The target is the hydrogenase maturation factor HypA from Desulfurellales: MHEGAIAESIVDIIKQTALINKLERITTVRLRIGKLSGVMVDALLFALDALKNEEPLIKDAVFDVENVAIRARCLLCSREFCFKNESDIVLICPYCNMPLDIVDGKQMEIIDIEGE

The starting binder is a nanobody, numbered sequentially along its chain: EVQLVESGGGLVQAGGSLRLFCAASGFAVSDRDMAWLRQAPGKRREWVAYIFTDGSTLYADSVRDRFTISRDNAKNTVSLQMNSLKPEDTAIYFCAALSEDPPEWFDEDEDFAHWGQGTQVTVSS

Modelled complex:
């Protein structure tokens, strides 16, 4: 995914929210980004920072990121496994030899927009 | 010697908030993957939230968007902010540290090296 396009989509949502809620200045935006989302957090934040030059609404905004780790569940025994990094993922349950299903780590969400 | 001490539990009305704290000694909380778990009366202990050394987090589905785990490295504490509390959140809450050499993956039954004594949270309807 292209982080520039994602940043533009985020700013569009912020602008719509500000219009509806009559906000003139955004102070904080909280994002939830999973390690498997395909989004490079540094690149996204860089793109968002660049868009501040074009958008007075967000010029002083702080973008806070909740980084979601990886959780998987066995399709047979329902055991859950957690992974810090994508490189640590195993695809097969070590107990029952069935595939694991990823249940956390793919998020890309705006969870809060604050302003005045 | 590793020690974890929970605090902040109590009685609260449904819809209310509490903040739990876990004070660690014998290690830096920034160096270990940490967790909150809970055990309701007559039920198995279940994980609630993880915070990993890199700052990434995971939450159980039952508490997602209501609870927030965080770490204060200067105070050497881990905390759990619990909002929009429900009667089913009533439990003893435990702070736990994962082993220093964790496996490639985690299983809730095998991965916790150190536990606190627990703090009671009671949510009245």

Every structure and every effect on binding here is a computer prediction, not a measurement.

We begin with F52E, in the binder's CDR2, where the phenylalanine rests against the target's A69 and K84. This mutation likely makes the nanobody a far looser binder than the starting design, which remains our baseline. The variant has no reliable placement on the target. We can only infer that a charged glutamate is a poor substitute for a ring lying on alanine and lysine.

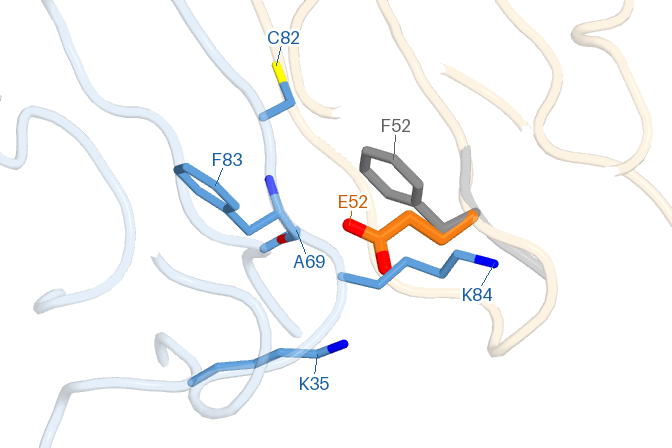
F52E, overlaid on the earlier pose, with the old side chain in gray, the new one in orange and target residues, including A69 and K84, in blue. Dashes in these pictures mark polar contacts in a single prediction; only those that persist from model to model count as bonds in the text.

Round two is L58Y, also in CDR2. The leucine sits among the target's A69, I70, R71, C82 and D104. This binder is predicted to bind far more weakly than the baseline. No convincing complex emerges, perhaps because a site that encloses leucine has too little room for a long, rigid ring.

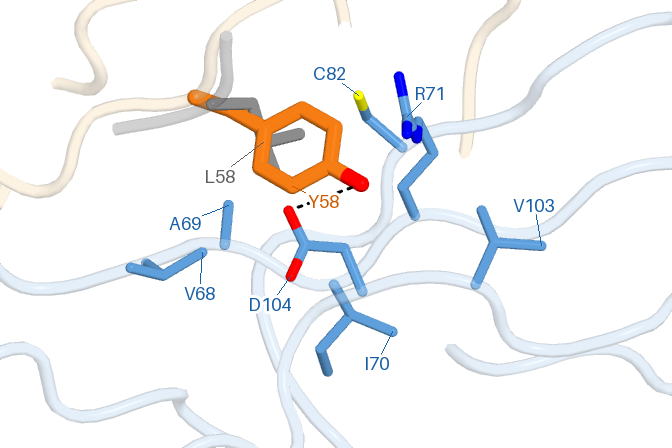
L58Y, with target residues including A69, I70, R71, C82 and D104.

Round three is S56R. This CDR2 serine hydrogen-bonds to the target's K35 and lies against N67 and A69. Predicted engagement of the target wanes sharply. We have no dependable new contacts to inspect, but arginine is much longer than serine and may simply not fit. Its positive charge near K35 could add to the trouble.

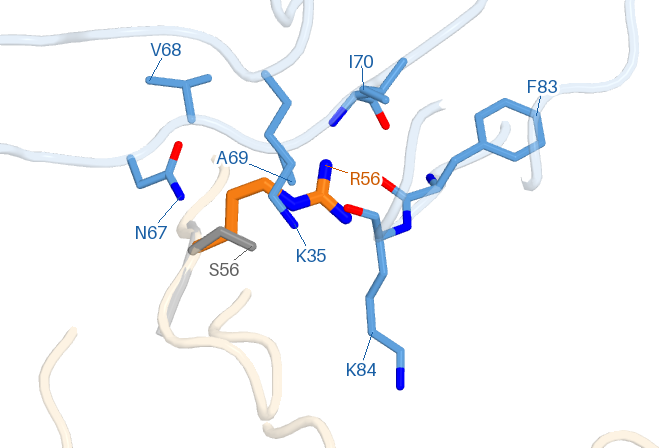
S56R, overlaid on the earlier pose beside the target's K35, N67 and A69.

In round four, S56F gives that same serine, next to the target's K35, N67 and A69, an uncharged replacement. The modelled complex appears far less stable than the baseline, and the binder's position is uncertain. Since a neutral ring also fares badly, charge alone is unlikely to be the issue here. Bulk, or the missing hydroxyl, would fit both results.

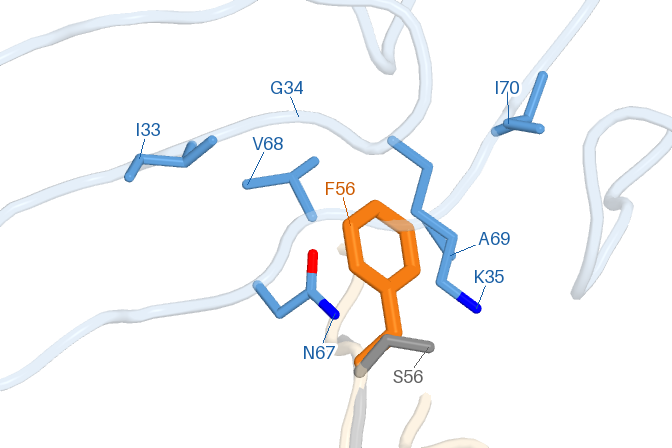
S56F, superimposed on the earlier pose near the target's K35, N67, V68 and A69.

Round five moves along CDR2 to T57Y. The threonine's backbone hydrogen-bonds to the backbone of the target's N67 and A69. This mutation is predicted to impair binding. The backbone bonds survive, and the tyrosine adds contact with the target's E66. Elsewhere, binder T53 gains a hydrogen bond to target K84, while binder R44 comes close to the similarly charged target R79. That repulsion may matter, but the contacts give no clear explanation.

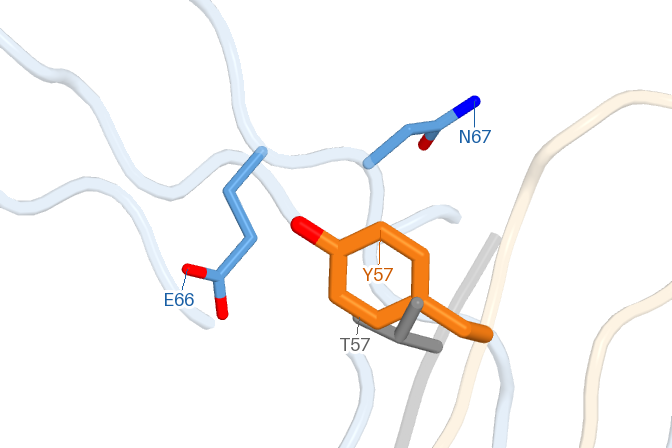
T57Y, with the target's E66 and N67.

Round six is L58K, replacing the leucine that nestles among the target's A69, I70, R71, C82 and D104. The expected strength of binding shrinks greatly, and the variant finds no well-defined position. Although lysine could in principle pair with D104, it would also bring a positive charge near R71 and into a partly nonpolar site. Leucine's shape and greasiness both seem to count.

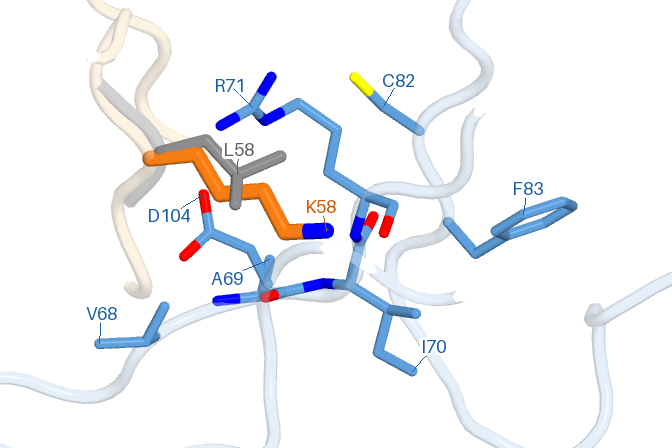
L58K, overlaid on the earlier pose among the target's A69, R71, C82 and D104.

Round seven is T57V, at the threonine whose backbone pairs with the target's N67 and A69. This likely makes the nanobody a tighter binder, and the variant becomes our baseline. Valine keeps the backbone pairing and touches the target's E66, although binder W47 loses its hydrogen bond to target E80. Tyrosine reaches E66 too, so that contact alone cannot explain the gain. Perhaps a compact, nonpolar, beta-branched side chain best supports this strand-like pairing.

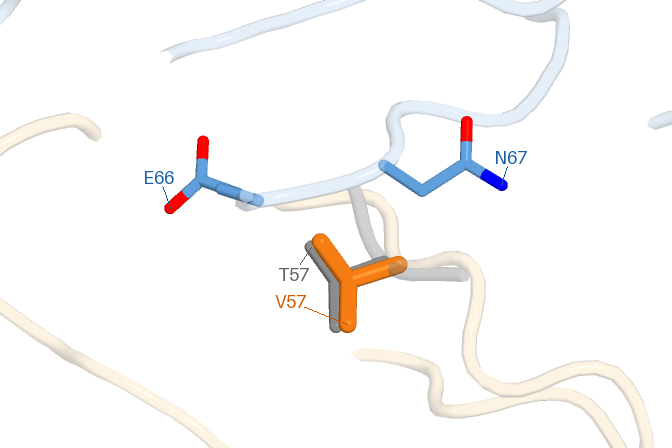
T57V, with the target's E66 and N67.

With V57 carried forward, round eight tests D54A. This CDR2 aspartate forms a salt bridge with the target's K35. The variant is computed to bind far more weakly than the baseline. It yields no trustworthy bound structure, and since alanine cannot pair with lysine, the salt bridge looks like an important anchor.

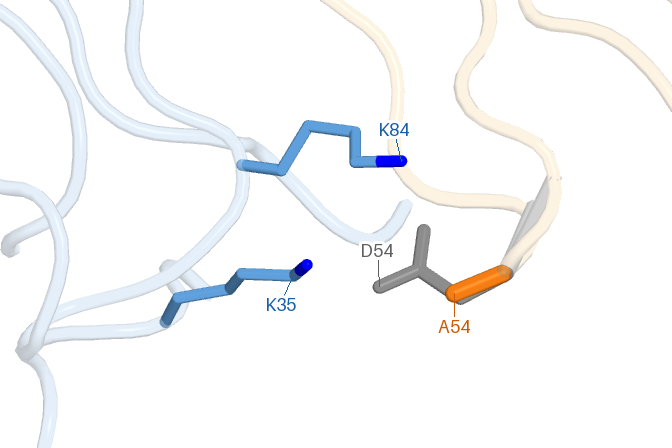
D54A, overlaid on the earlier pose with the target's K35 and K84.

Round nine takes us to CDR3 with D107V. The aspartate makes a salt bridge to the target's R79, leans on F81 and hydrogen-bonds to Y95. Predicted engagement persists essentially unchanged, so the baseline stays. Valine touches the target's E80 instead. Binder E104 also loses contact with target D88, and binder F106 loses its backbone bond to target C82. The contacts do not explain why so much can go at so little cost.

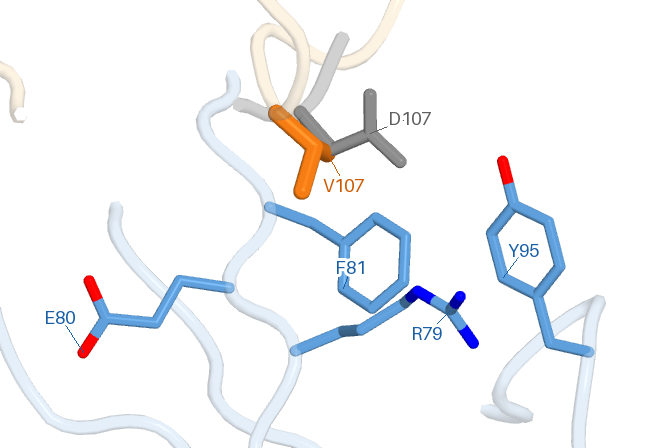
D107V, with the target's R79, E80, F81 and Y95.

Round ten, S56T, adds a methyl group to the serine beside the target's K35, N67 and A69. The modelled complex appears far less stable than the baseline. Threonine touches those residues and V68, but makes no hydrogen bond to K35. Binder L58 loses contact with target I70 and D104, binder D33 stops resting against target K84, and binder D65 approaches the like-charged target E109. Even a little extra bulk seems enough to shift the interface.

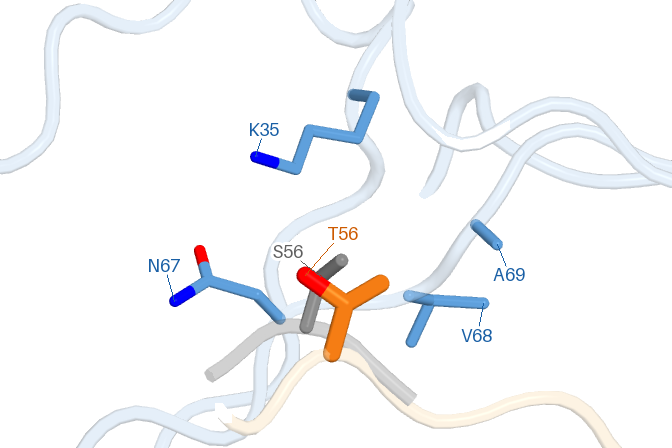
S56T, with the target's K35, N67, V68 and A69.

Round eleven repeats L58Y, now with valine next door. The leucine still contacts the target's A69, I70, R71, C82 and D104. In this binder too, the mutation is predicted to impair binding severely. Again no credible docking results, suggesting that V57 does nothing to make room for the ring.

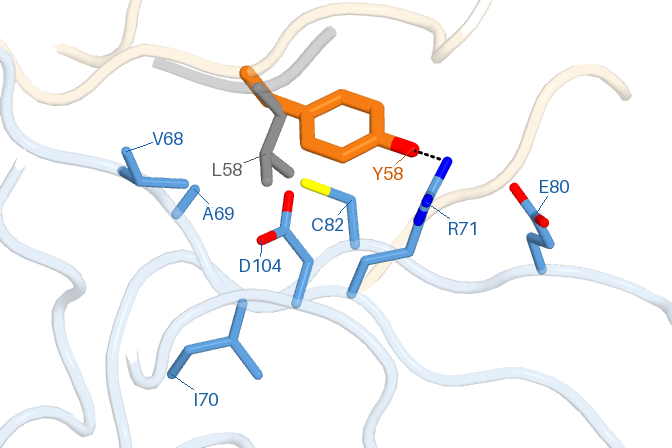
L58Y, with target residues including A69, R71, E80, C82 and D104.

In round twelve, D54W puts tryptophan in place of the aspartate paired with the target's K35. The computed strength of binding shrinks drastically, leaving the binding mode unresolved. Neither a small nor a large neutral residue stands in for aspartate, which points to the negative charge as the thing that matters.

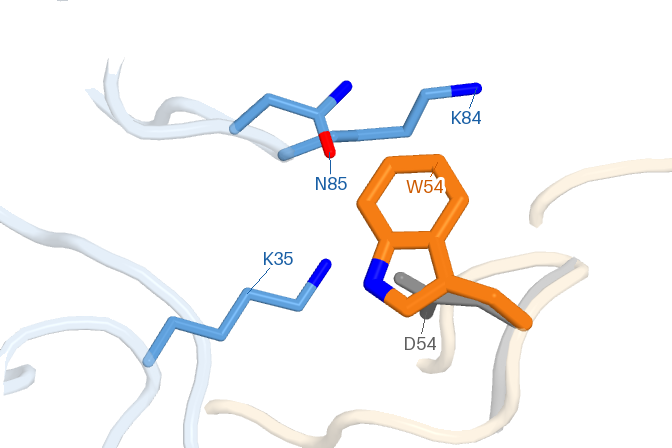
D54W, superimposed on the earlier pose with the target's K35, K84 and N85.

Round thirteen is F52K, at the ring that lies on the target's A69 and K84. This likely makes a far looser binder than the baseline, and the variant cannot be placed with confidence. Repulsion from K84 is possible, but glutamate is poorly tolerated here too. Loss of the nonpolar ring is the simpler shared explanation.

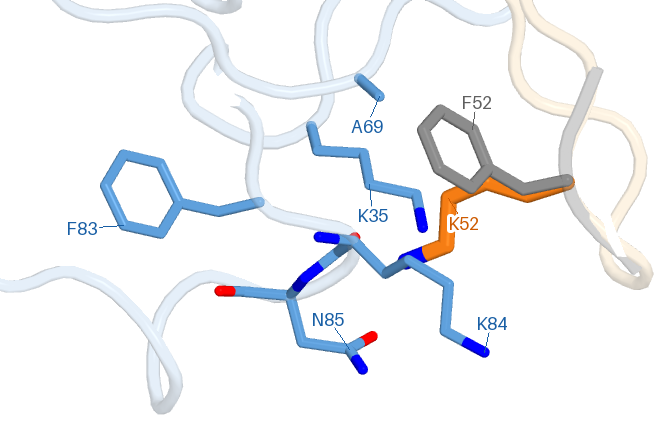
F52K, overlaid on the earlier pose near the target's K35, A69 and K84.

Round fourteen is S56N, a polar replacement for the serine tucked against the target's K35, N67 and A69. This binder is predicted to bind far more weakly than the baseline, and no clear bound arrangement appears. Arginine, phenylalanine, threonine and asparagine differ in chemistry, yet all are larger than serine. Limited space is the likely common cause.

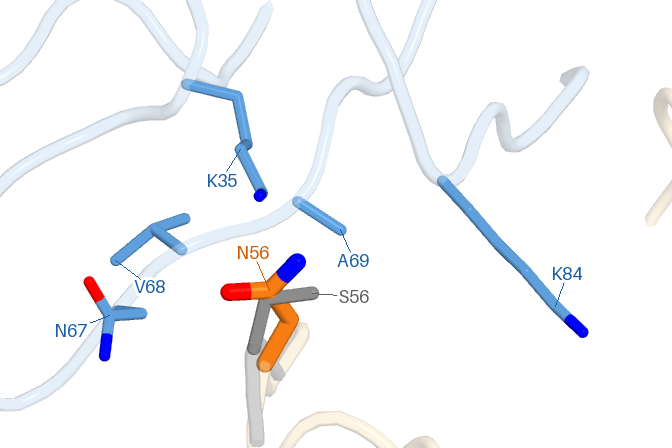
S56N, with target residues including K35, N67 and A69.

Round fifteen returns to CDR3 with E108D. The glutamate only grazes the target's R79 and E80. Predicted engagement holds about level, and we keep the baseline. The aspartate variant forms a backbone hydrogen bond with E80, but that bond apparently brings little net benefit while the side chain remains acidic.

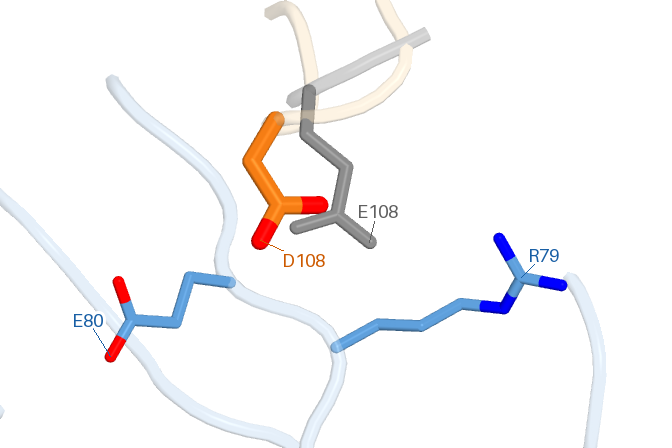
E108D, with the target's R79 and E80.

In round sixteen, D109G removes a CDR3 side chain that forms a salt bridge with the target's R79. The modelled complex appears about as stable as the baseline, so the mutation is not kept. Glycine makes no lasting contact with the target. The bridge may be dispensable because binder D107 also pairs with R79.

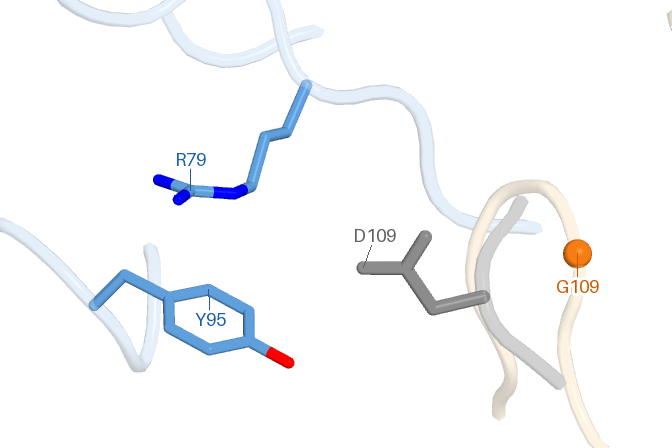
D109G, with the target's R79 and Y95.

Round seventeen is E108L, at the glutamate that brushes the target's R79 and E80. This mutation is predicted to improve binding, and it joins T57V in the baseline. Leucine settles against the target's R71, E80, F81 and C82 and makes a backbone hydrogen bond to E80. Aspartate makes that bond too, so the nonpolar packing is the more likely source of the gain.

The surroundings adjust as well. Binder W47 regains its hydrogen bond to target E80, and binder E104 gains a backbone bond to target K84. Binder F52 trades target K84 for C82, while binder Y50 and D33 lose their packing against C82 and K84, respectively.

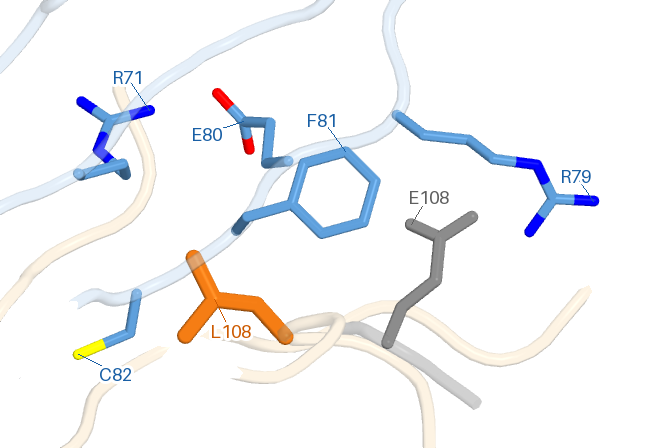
E108L, with the target's R71, R79, E80, F81 and C82.

Round eighteen, L108Y, replaces that leucine, with its backbone bond to the target's E80 and its contacts on R71, E80, F81 and C82. The expected strength of binding shrinks, so leucine stays. Tyrosine has no consistent contact with the target. Binder E104 loses its backbone bond to target K84, and binder D107 its salt bridge to target R79. The ring is probably too large for the site and unsettles the loop.

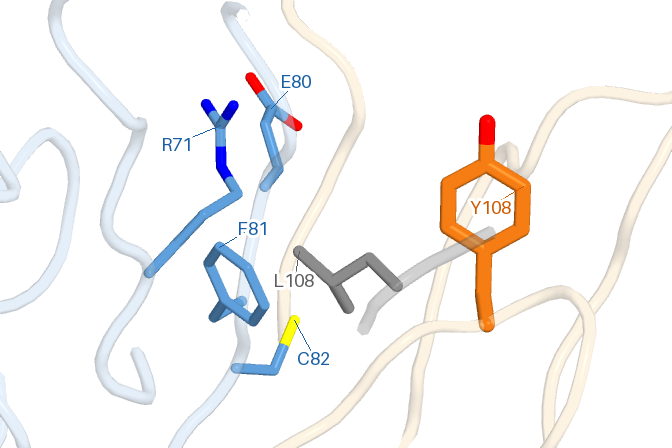
L108Y, with the target's R71, E80, F81 and C82.

The best design in the series carries T57V and E108L. Its interface is modelled with confidence, and it is predicted to bind far better than the starting design: EVQLVESGGGLVQAGGSLRLFCAASGFAVSDRDMAWLRQAPGKRREWVAYIFTDGSVLYADSVRDRFTISRDNAKNTVSLQMNSLKPEDTAIYFCAALSEDPPEWFDLDEDFAHWGQGTQVTVSS

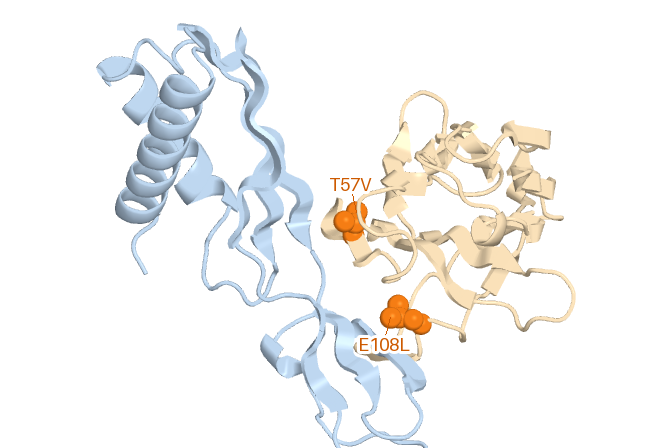
The whole final complex, with the target in pale blue, the binder in pale orange and the T57V and E108L side chains as orange spheres.

So what does HypA want from a binder? The predictions favor a closely fitted CDR2. That means a nonpolar ring at binder position 52 against target A69, an aspartate at 54 for target K35, and a small serine at 56. At 57 they favor a compact valine whose backbone pairs with target N67 and A69, and at 58 a leucine among target A69, R71, C82 and D104.

In CDR3, they favor a medium-sized nonpolar side chain at 108, with leucine covering target R71 and E80 through C82. The binder's aspartates at 107 and 109 each tolerate the single replacement tried. Binder W105 and F106 also lie against the target, and binder D33, D61, R64 and D65 supply salt bridges, though their importance is untested here.

The predictions argue against putting a charge at 52, removing the charge at 54, enlarging 56 even slightly, placing lysine at 58, or placing tyrosine at 57, 58 or 108.